Changing an antibody Fv against a Christensenella HPt domain

A histidine on the face of a helix is the landmark of this site, with lysines, arginines and nonpolar side chains spread around it. It belongs to the target, an HPt domain-containing protein from Christensenella. All structures and binding effects here come from computation, and nothing has been measured.

Target sequence: MNREKLIAAGIDYDDGLKRMSGNEALYEKFLIKFLQDDNIHILGKSGQVDTDTVFRAVHTLKGVSATLGIKELAEACDVICKKIRAGETDYELNEVYRRYGNVAQAIEAEVK

Starting Fv: VH: QITLKESGPTLVKPTQTLTLTCTVSGFSLTSYDVHWIRQPPGKALEWLGVIDTDGDAWYNAAFMSRLTITKDNSKNQVVLTMNNMDPVDTATYYCARQFLLAFFFDYWGQGTLVTVSS VL: DIQMTQSPSSLSASVGDRVTITCKASQDIEEDLAWYQQKPGKAPKLLIYDADFRETGVPDRFSGSGYGTDFTFTISSLQPEDIATYFCQQYKIFPPTFGQGTKLEIK

This is the structural model for those sequences.
């Protein structure tokens, strides 16, 4: 994969690679598997499912994003997690979708 | 019901090759990565390696010269092969399922004790 | 590799007691820490991941906290069925590494 294109999309490739002990093939396989993570689709149903289901989905997306070096998406997810823990029900997912979309599009471009 | 179960010999002589089989149920090996982890008596668990959904394997650097992990998706089996066994390799060996995209394990086998002695 | 130091190595407590186990990472792992319960002769069971997030079906008496290098696992009111070895695991830096475990017994 092209490192510079991934960084431009919000994937801290060097940090993600360091977390994989320098194993590029392993890291890049996990980036591809990120496209298969169902949590973003669960968030798309946020008005149709209970708050605990939304919370678990956004928390999982936060953790996965952080592990892969997708820091801005992880931070956007963390904002939502904090709002839910505070009992808020009117949070907006726009930043999560925007960050996810940028990252997903960049990964897809690198595997085609 | 998600299960993993380790099977194979419980006693191995030094220099011999260990072969352990992890039989899984309740999930597909095409959807989840499976890991091997061991615990020597009185010591912390040690991560050995993983086989991914595509059949590619990744190993702990300390063991990679002696380890091979393979699988048969249709038989729901993951196989650990470890060459040149030594008494320090005496441990309980576990297989475990990776939580998708995170390096921790939501389901484990009960483990099998392998003793390496003359 | 990141070393995980867990304390105490063993612990005796009475039913109803608050139990606390600590885990220290040799370097910053943020919140990438899991806690497991293993009863004798049984498979390990995931209780908590991301330092403080309980797995589905895990009773509320189990909790975790911490960030960076210092982590705490707590049983708020010990029950007889909680007799087990508890161990932590980091997953911030590959390969994953584990604490040596804390054996919990009932007085």
């Amino acid at each position: 994969m092209n490192r510079e294109k991934l960084i431009a999309a919000g994937i801290d490739y060097d940090d993600g690679l360091k977390r994989m002990s320098g194993n590029e093939a392993l890291y890049e396989k996990f980036l591809i598997k990120f496209l298969q993570d169902d949590n973003i689709h669960i968030l798309g149903k946020s008005g149709q499912v209970d708050t605990d289901t939304v919370f678990r989905a956004v928390h999982t997306l936060k953790g996965v994003s952080a592990t892969l070096g997708i820091k801005e998406l992880a931070e956007a997810c963390d904002v939502i997690c904090k709002k839910i823990r505070a009992g808020e029900t009117d949070y907006e997912l726009n930043e999560v979708y925007r960050r996810y979309g940028n990252v997903a599009q960049a990964i897809e471009a690198e595997v085609k | 019901q998600i299960t993993l179960k380790e099977s194979g010999p419980t006693l191995v002589k030094p220099t011999q090759t260990l072969t352990l089989t992890c039989t899984v149920s309740g999930f597909s090996l095409t959807s989840y990565d499976v890991h091997w982890i061991r615990q020597p008596p009185g010591k912390a668990l040690e991560w050995l390696g993983v086989i991914d959904t595509d059949g590619d394997a990744w190993y702990n650097a300390a063991f990679m010269s002696r380890l091979t992990i393979t699988k048969d998706n249709s038989k729901n089996q993951v196989v650990l092969t470890m060459n040149n066994m030594d008494p320090v390799d005496t441990a309980t060996y576990y297989c475990a399922r990776q939580f998708l995209l995170a390096f921790f394990f939501d389901y484990w086998g009960q483990g099998t004790l392998v003793t390496v002695s003359s | 590799d990141i070393q995980m130091t867990q304390s105490p190595s063993s612990l005796s407590a009475s039913v109803g007691d608050r139990v606390t186990i600590t885990c220290k990472a040799s370097q910053d792992i943020e919140e990438d820490l899991a806690w497991y319960q293993q009863k004798p002769g049984k498979a390990p069971k995931l209780l908590i991941y991301d330092a403080d997030f309980r797995e589905t079906g895990v009773p509320d008496r189990f909790s975790g906290s911490g960030y960076g290098t210092d982590f705490t696992f707590t049983i708020s009111s010990l029950q007889p069925e909680d007799i087990a070895t508890y161990f932590c695991q980091q997953y911030k830096i590959f390969p994953p590494t584990f604490g040596q475990g804390t054996k919990l017994e009932i007085k």

Binder residues carry HC for the heavy chain or LC for the light chain, and unprefixed residues are the target's. Numbering runs sequentially along each chain, without an antibody scheme. Each round modifies the incumbent, the best design so far, and is judged against it.

Round 1. Against the incumbent, LC D50L is predicted to bind far worse. The CDR-L2 aspartate lies against that histidine, target H59, and hydrogen bonds to it, whereas the leucine variant has no reliable modelled pose. Leucine cannot make that bond, which is a plausible cause. The starting design stays.

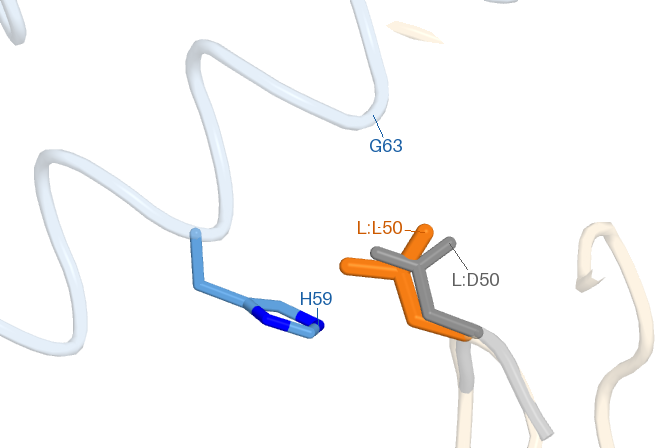
LC D50L laid onto the earlier pose near target H59 and G63, with the old side chain gray, the new one orange and target residues blue. Throughout, dashed lines are the polar contacts of just the one model drawn; only those that persist from model to model count as bonds in the text.

Round 2. I'd call HC D56L a heavy loser for predicted binding. This CDR-H2 aspartate rests on target K29 and forms a salt bridge with it. The variant cannot be placed with confidence, so I can only infer that the lysine needs its negative partner here.

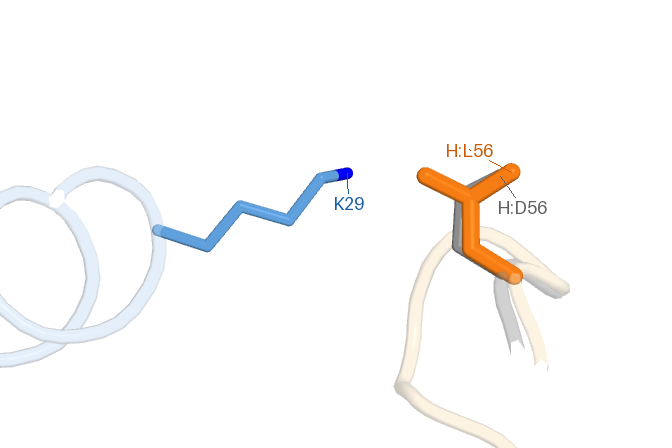
HC D56L beside target K29.

Round 3. Where LC E31D and LC F53L are made together, modelled affinity falls steeply. In the incumbent, the CDR-L1 glutamate pairs with target K62, and the CDR-L2 phenylalanine lies across F55, R56 and H59. Both replacements have less reach, but with no trustworthy pose and neither tested alone, the blame cannot be divided.

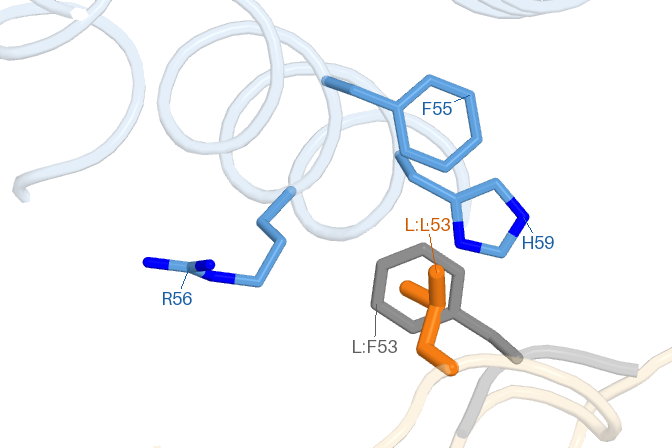
LC F53L with target F55, R56 and H59.

Round 4. For the HC W58Y variant, computed binding strength persists, and the incumbent stays. The CDR-H2 tryptophan covers target N23, A25 and L26, while tyrosine keeps only L26. Meanwhile HC L100 replaces HC F99 against T60. A smaller aromatic ring seems sufficient in this setting.

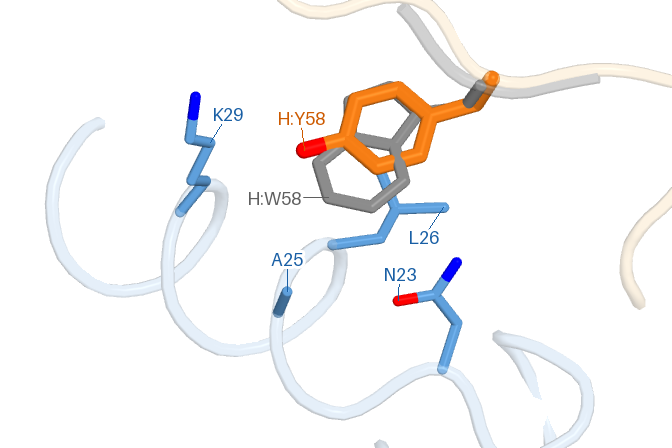
HC W58Y with target N23, A25, L26 and K29.

Round 5. LC I93L comes out worse than the incumbent in the prediction. Both residues sit against target R19 from CDR-L3, so the contacts do not explain the drop. Moving the side chain's branch point may affect the loop, but that is a guess.

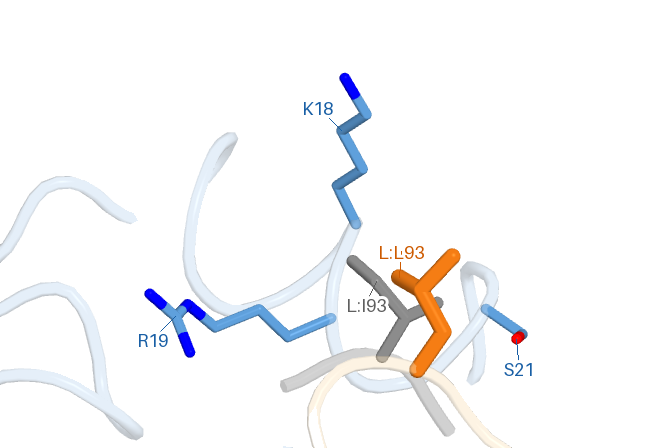
LC I93L near target K18, R19 and S21.

Round 6. I'd call HC L100A a predicted winner, and it is carried forward. The CDR-H3 leucine only grazes target V64, and alanine grazes T60 and V64. Elsewhere, HC L101 gains contact with F30, HC D54 takes over from HC D56 in lying against K29, and HC W58 leaves N23. Trimming an underused side chain may let its neighbor settle into the nonpolar patch.

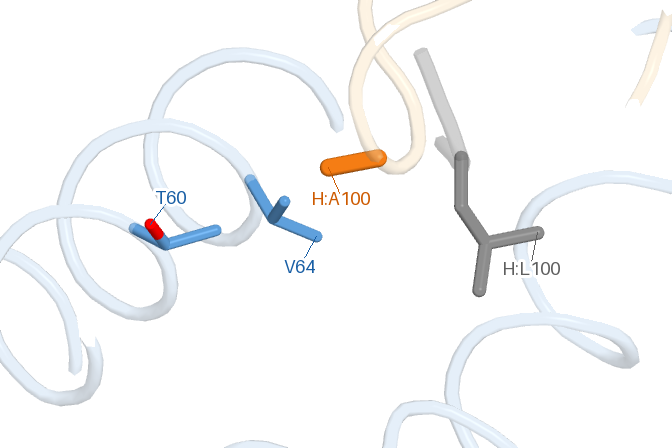
HC L100A near target T60 and V64.

Round 7. Where LC F94P is made, expected affinity drops sharply, and no dependable pose emerges. The CDR-L3 phenylalanine presses on target M20 and L26, with backbone hydrogen bonding to S21 and to the main chain of R19. Proline lacks both the aromatic ring and the backbone NH, so it probably disrupts packing and hydrogen bonding together.

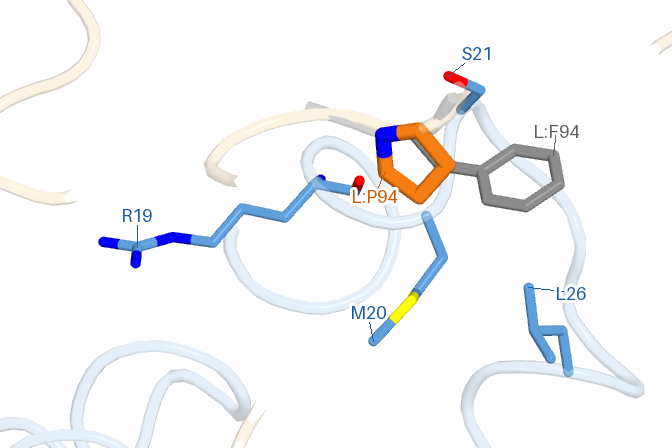
LC F94P laid onto the earlier pose, with target R19, M20, S21 and L26.

Round 8. For the variant with HC F99Y and HC L101M, predicted binding strength shrinks greatly. Either ring at HC 99 just brushes target T60, and methionine meets the same F30, K33, F34 and V64 as leucine. These contacts leave the loss unexplained, and either CDR-H3 change could be responsible.

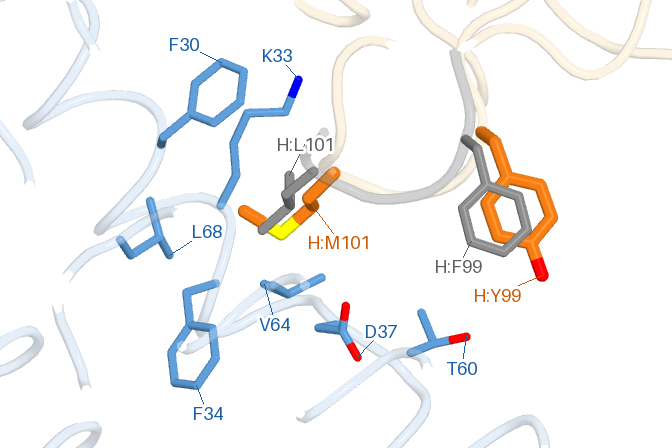
HC L101M and HC F99Y with target F30, K33, F34, T60 and V64.

Round 9. Compared with the incumbent, LC K92Y is modelled to bind better, so it is kept. The CDR-L3 lysine lies against target R19, putting like charges close together. Tyrosine preserves the packing without the charge, although LC I93 loosens its contact with R19. Relief of repulsion is the likeliest reading.

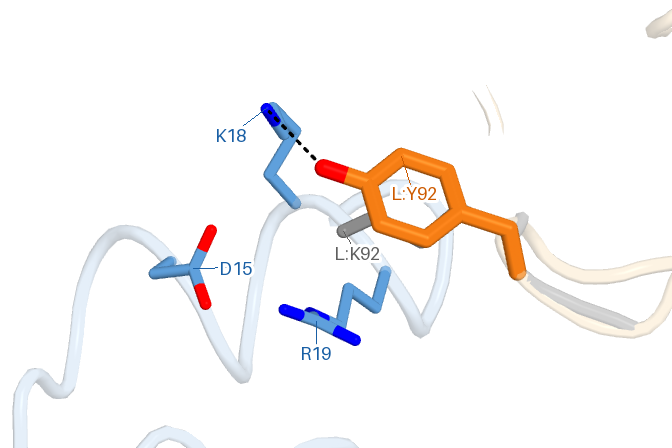
LC K92Y near target D15, K18 and R19.

Round 10. I'd call HC D56N a loser for computed binding. The salt bridge to target K29 dwindles to a glancing contact. At K33, HC D52 loses a salt bridge while HC T53 gains a hydrogen bond. Asparagine keeps roughly the shape of aspartate, so this and round 2 suggest that the charge matters.

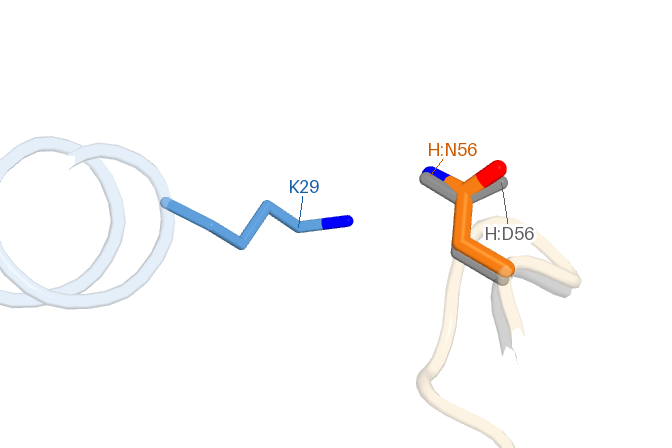
HC D56N beside target K29.

Round 11. Where LC E31D and LC Y92K are made, predicted affinity slips. The shorter acid loses the salt bridge to target K62 and finds no stable partner, while the restored lysine again sets its charge beside R19. Undoing round 9 could account for the loss, so the cost of LC E31D itself is uncertain.

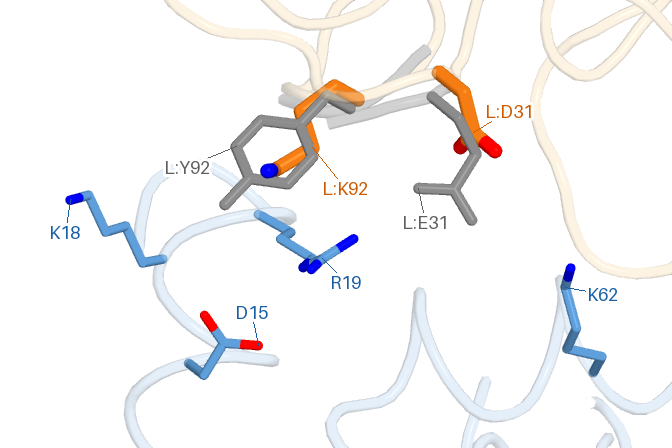
LC Y92K and LC E31D with target D15, K18, R19 and K62.

Round 12. For the HC F99S plus LC I93T variant, modelled binding weakens severely. Serine gives up the phenylalanine's light touch on target T60. Threonine settles against R19, where isoleucine only skims K18, R19 and S21, and LC T56 loses its hydrogen bond to R56. These small shifts hardly explain so large a fall; perhaps one or both original residues support loop shape.

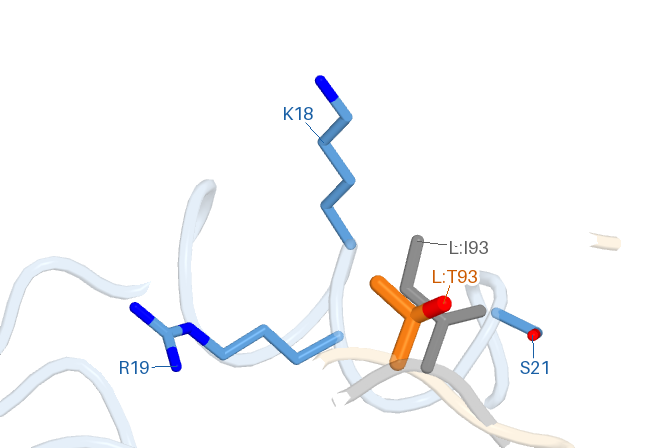
LC I93T near target K18, R19 and S21.

Round 13. HC D54E with HC W58Y is predicted to do worse than the incumbent. Glutamate retains the packing and salt bridge at target K29, while tyrosine keeps L26 and loses A25. The smaller ring may contribute, but it is neutral in round 4, so the longer acid, the combination or the altered background could equally matter.

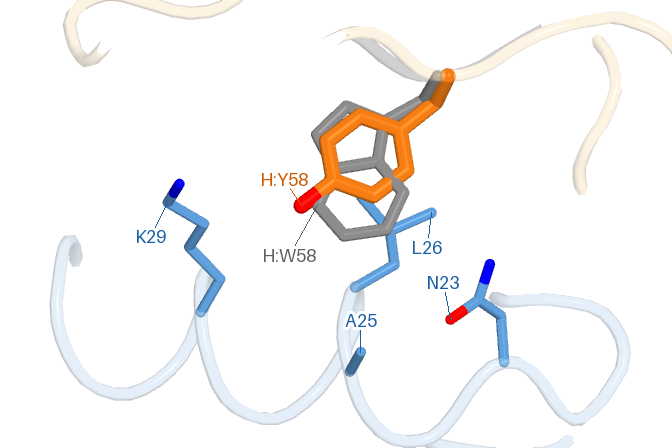
HC W58Y beside target N23, A25, L26 and K29.

Round 14. I'd call HC D33N with HC A102L a winner for expected binding, and both join the incumbent. In CDR-H3, alanine has no lasting contact, whereas leucine reaches target G63, V64 and T67. The CDR-H1 asparagine gives up a salt bridge to K33 and merely brushes F30, but HC T53 and HC D54 pick up K33 as HC D52 releases it. HC F103 also trades L26 for M20. Covering the helix where glycine leaves room is an appealing explanation, though neither change is tested alone.

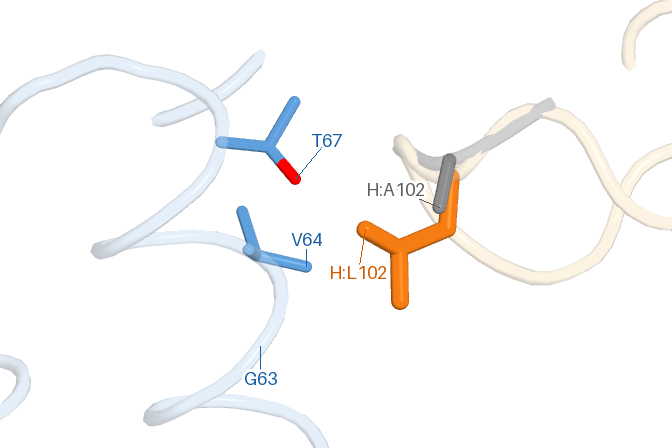
HC A102L with target G63, V64 and T67.

Round 15. Where LC D32N and LC F53V are made, computed affinity is preserved, and neither is adopted. The CDR-L1 asparagine loses the salt bridge to target R19, and valine keeps F55 and H59 but not R56. LC E55 also loses R56, while LC Y49 leaves H59 to hydrogen bond with R56 and LC E31 pairs with K62. The gains may offset the losses.

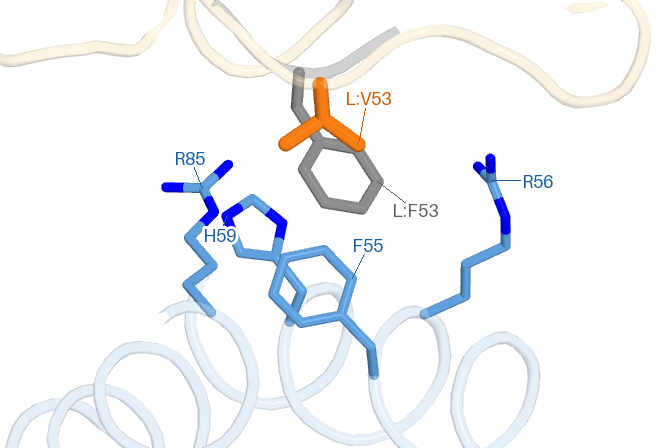
LC F53V with target F55, R56, H59 and R85.

Round 16. For HC L102R with LC F53V, predicted binding strength holds, leaving the incumbent in place. Arginine still covers target G63 and V64, and hydrogen bonds to T67 where leucine packs. Valine again gives up R56, with the same neighboring shifts as in round 15, and LC D50 loses its salt bridge to K62. Arginine's nonpolar stem can apparently stand in for leucine.

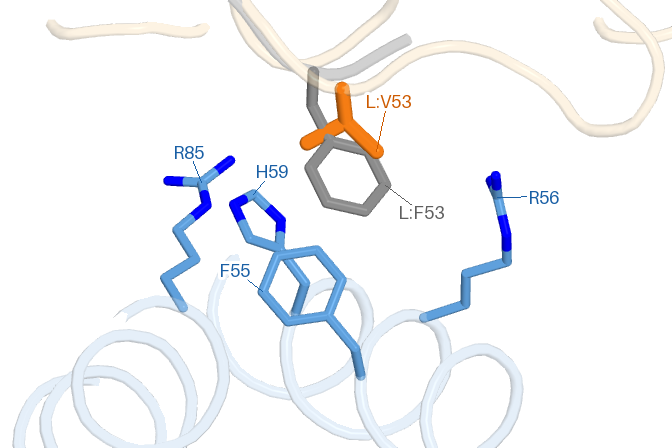
LC F53V near target F55, R56, H59 and R85.

Round 17. HC N33L is modelled as equivalent to the incumbent and is not kept. Leucine sits against target F30, which asparagine scarcely reaches, and HC D52 and HC D54 gain packing against K33 and K29 respectively. The extra contact brings no evident benefit, suggesting a tolerant position.

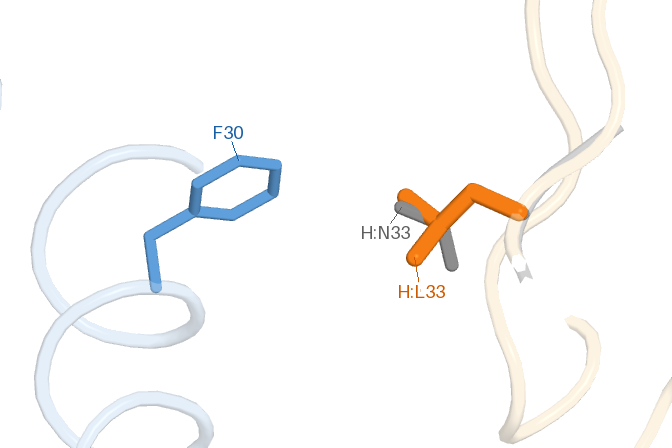
HC N33L beside target F30.

Round 18. I'd call HC T53D with HC D54E neutral for predicted binding, so the incumbent stands. At HC 53, the hydrogen bond to target K33 becomes a salt bridge, while the glutamate at HC 54 drops K33 and engages only K29. LC E31 also pairs with K62. CDR-H2 seems mostly to reassign which acid serves which lysine.

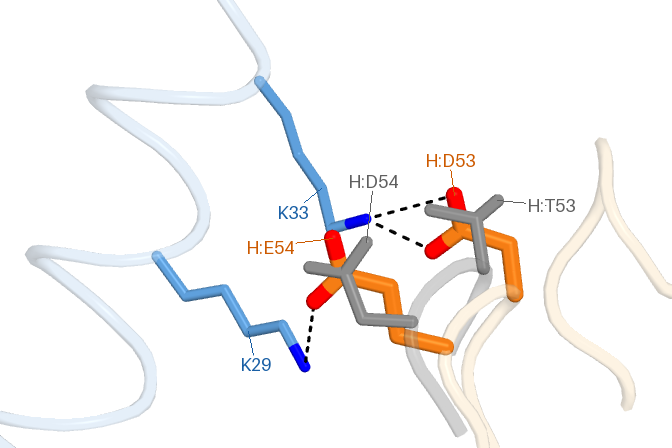
HC D54E and HC T53D with target K29 and K33.

The best design overall is the one from round 14, carrying HC D33N, HC L100A, HC A102L and LC K92Y. It is predicted to bind far better than the start, and its interface is modelled with confidence.

Final Fv: VH: QITLKESGPTLVKPTQTLTLTCTVSGFSLTSYNVHWIRQPPGKALEWLGVIDTDGDAWYNAAFMSRLTITKDNSKNQVVLTMNNMDPVDTATYYCARQFALLFFFDYWGQGTLVTVSS VL: DIQMTQSPSSLSASVGDRVTITCKASQDIEEDLAWYQQKPGKAPKLLIYDADFRETGVPDRFSGSGYGTDFTFTISSLQPEDIATYFCQQYYIFPPTFGQGTKLEIK

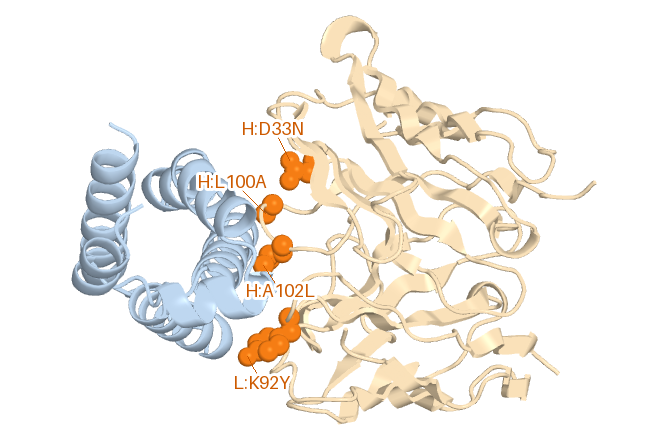
The whole final complex, with the target pale blue, the binder pale orange and side chains that differ from the start as orange spheres.

So what does this target want? The predictions favor acids facing its basic residues and its histidine. HC D52, HC D54 and HC D56 gather around K29, HC T53 and HC D54 serve K33, and LC D50 engages H59 and K62. The case for keeping aspartate is clearest at HC 56 and LC 50. Beside R19, which pairs with LC E30 and LC D32, uncharged tyrosine at LC 92 is favored over lysine.

On the nonpolar surface, the predictions favor HC L101 against F30, F34 and V64, with HC F103 and LC F94 around M20 and an aromatic ring at HC 58 over L26. They prefer a small residue at HC 100, and the best design has a side chain at HC 102 long enough to cover G63 and V64. HC 33 looks tolerant, and LC 53 accepts valine against F55 and H59 in the combinations tried.

They argue against positive charge at LC 92, proline at LC 94 and removing the acids at HC 56 or LC 50. They also call for caution with mild-looking swaps in the third loops: LC I93L alone, and HC F99Y together with HC L101M, lower predicted affinity even though the contacts look the same.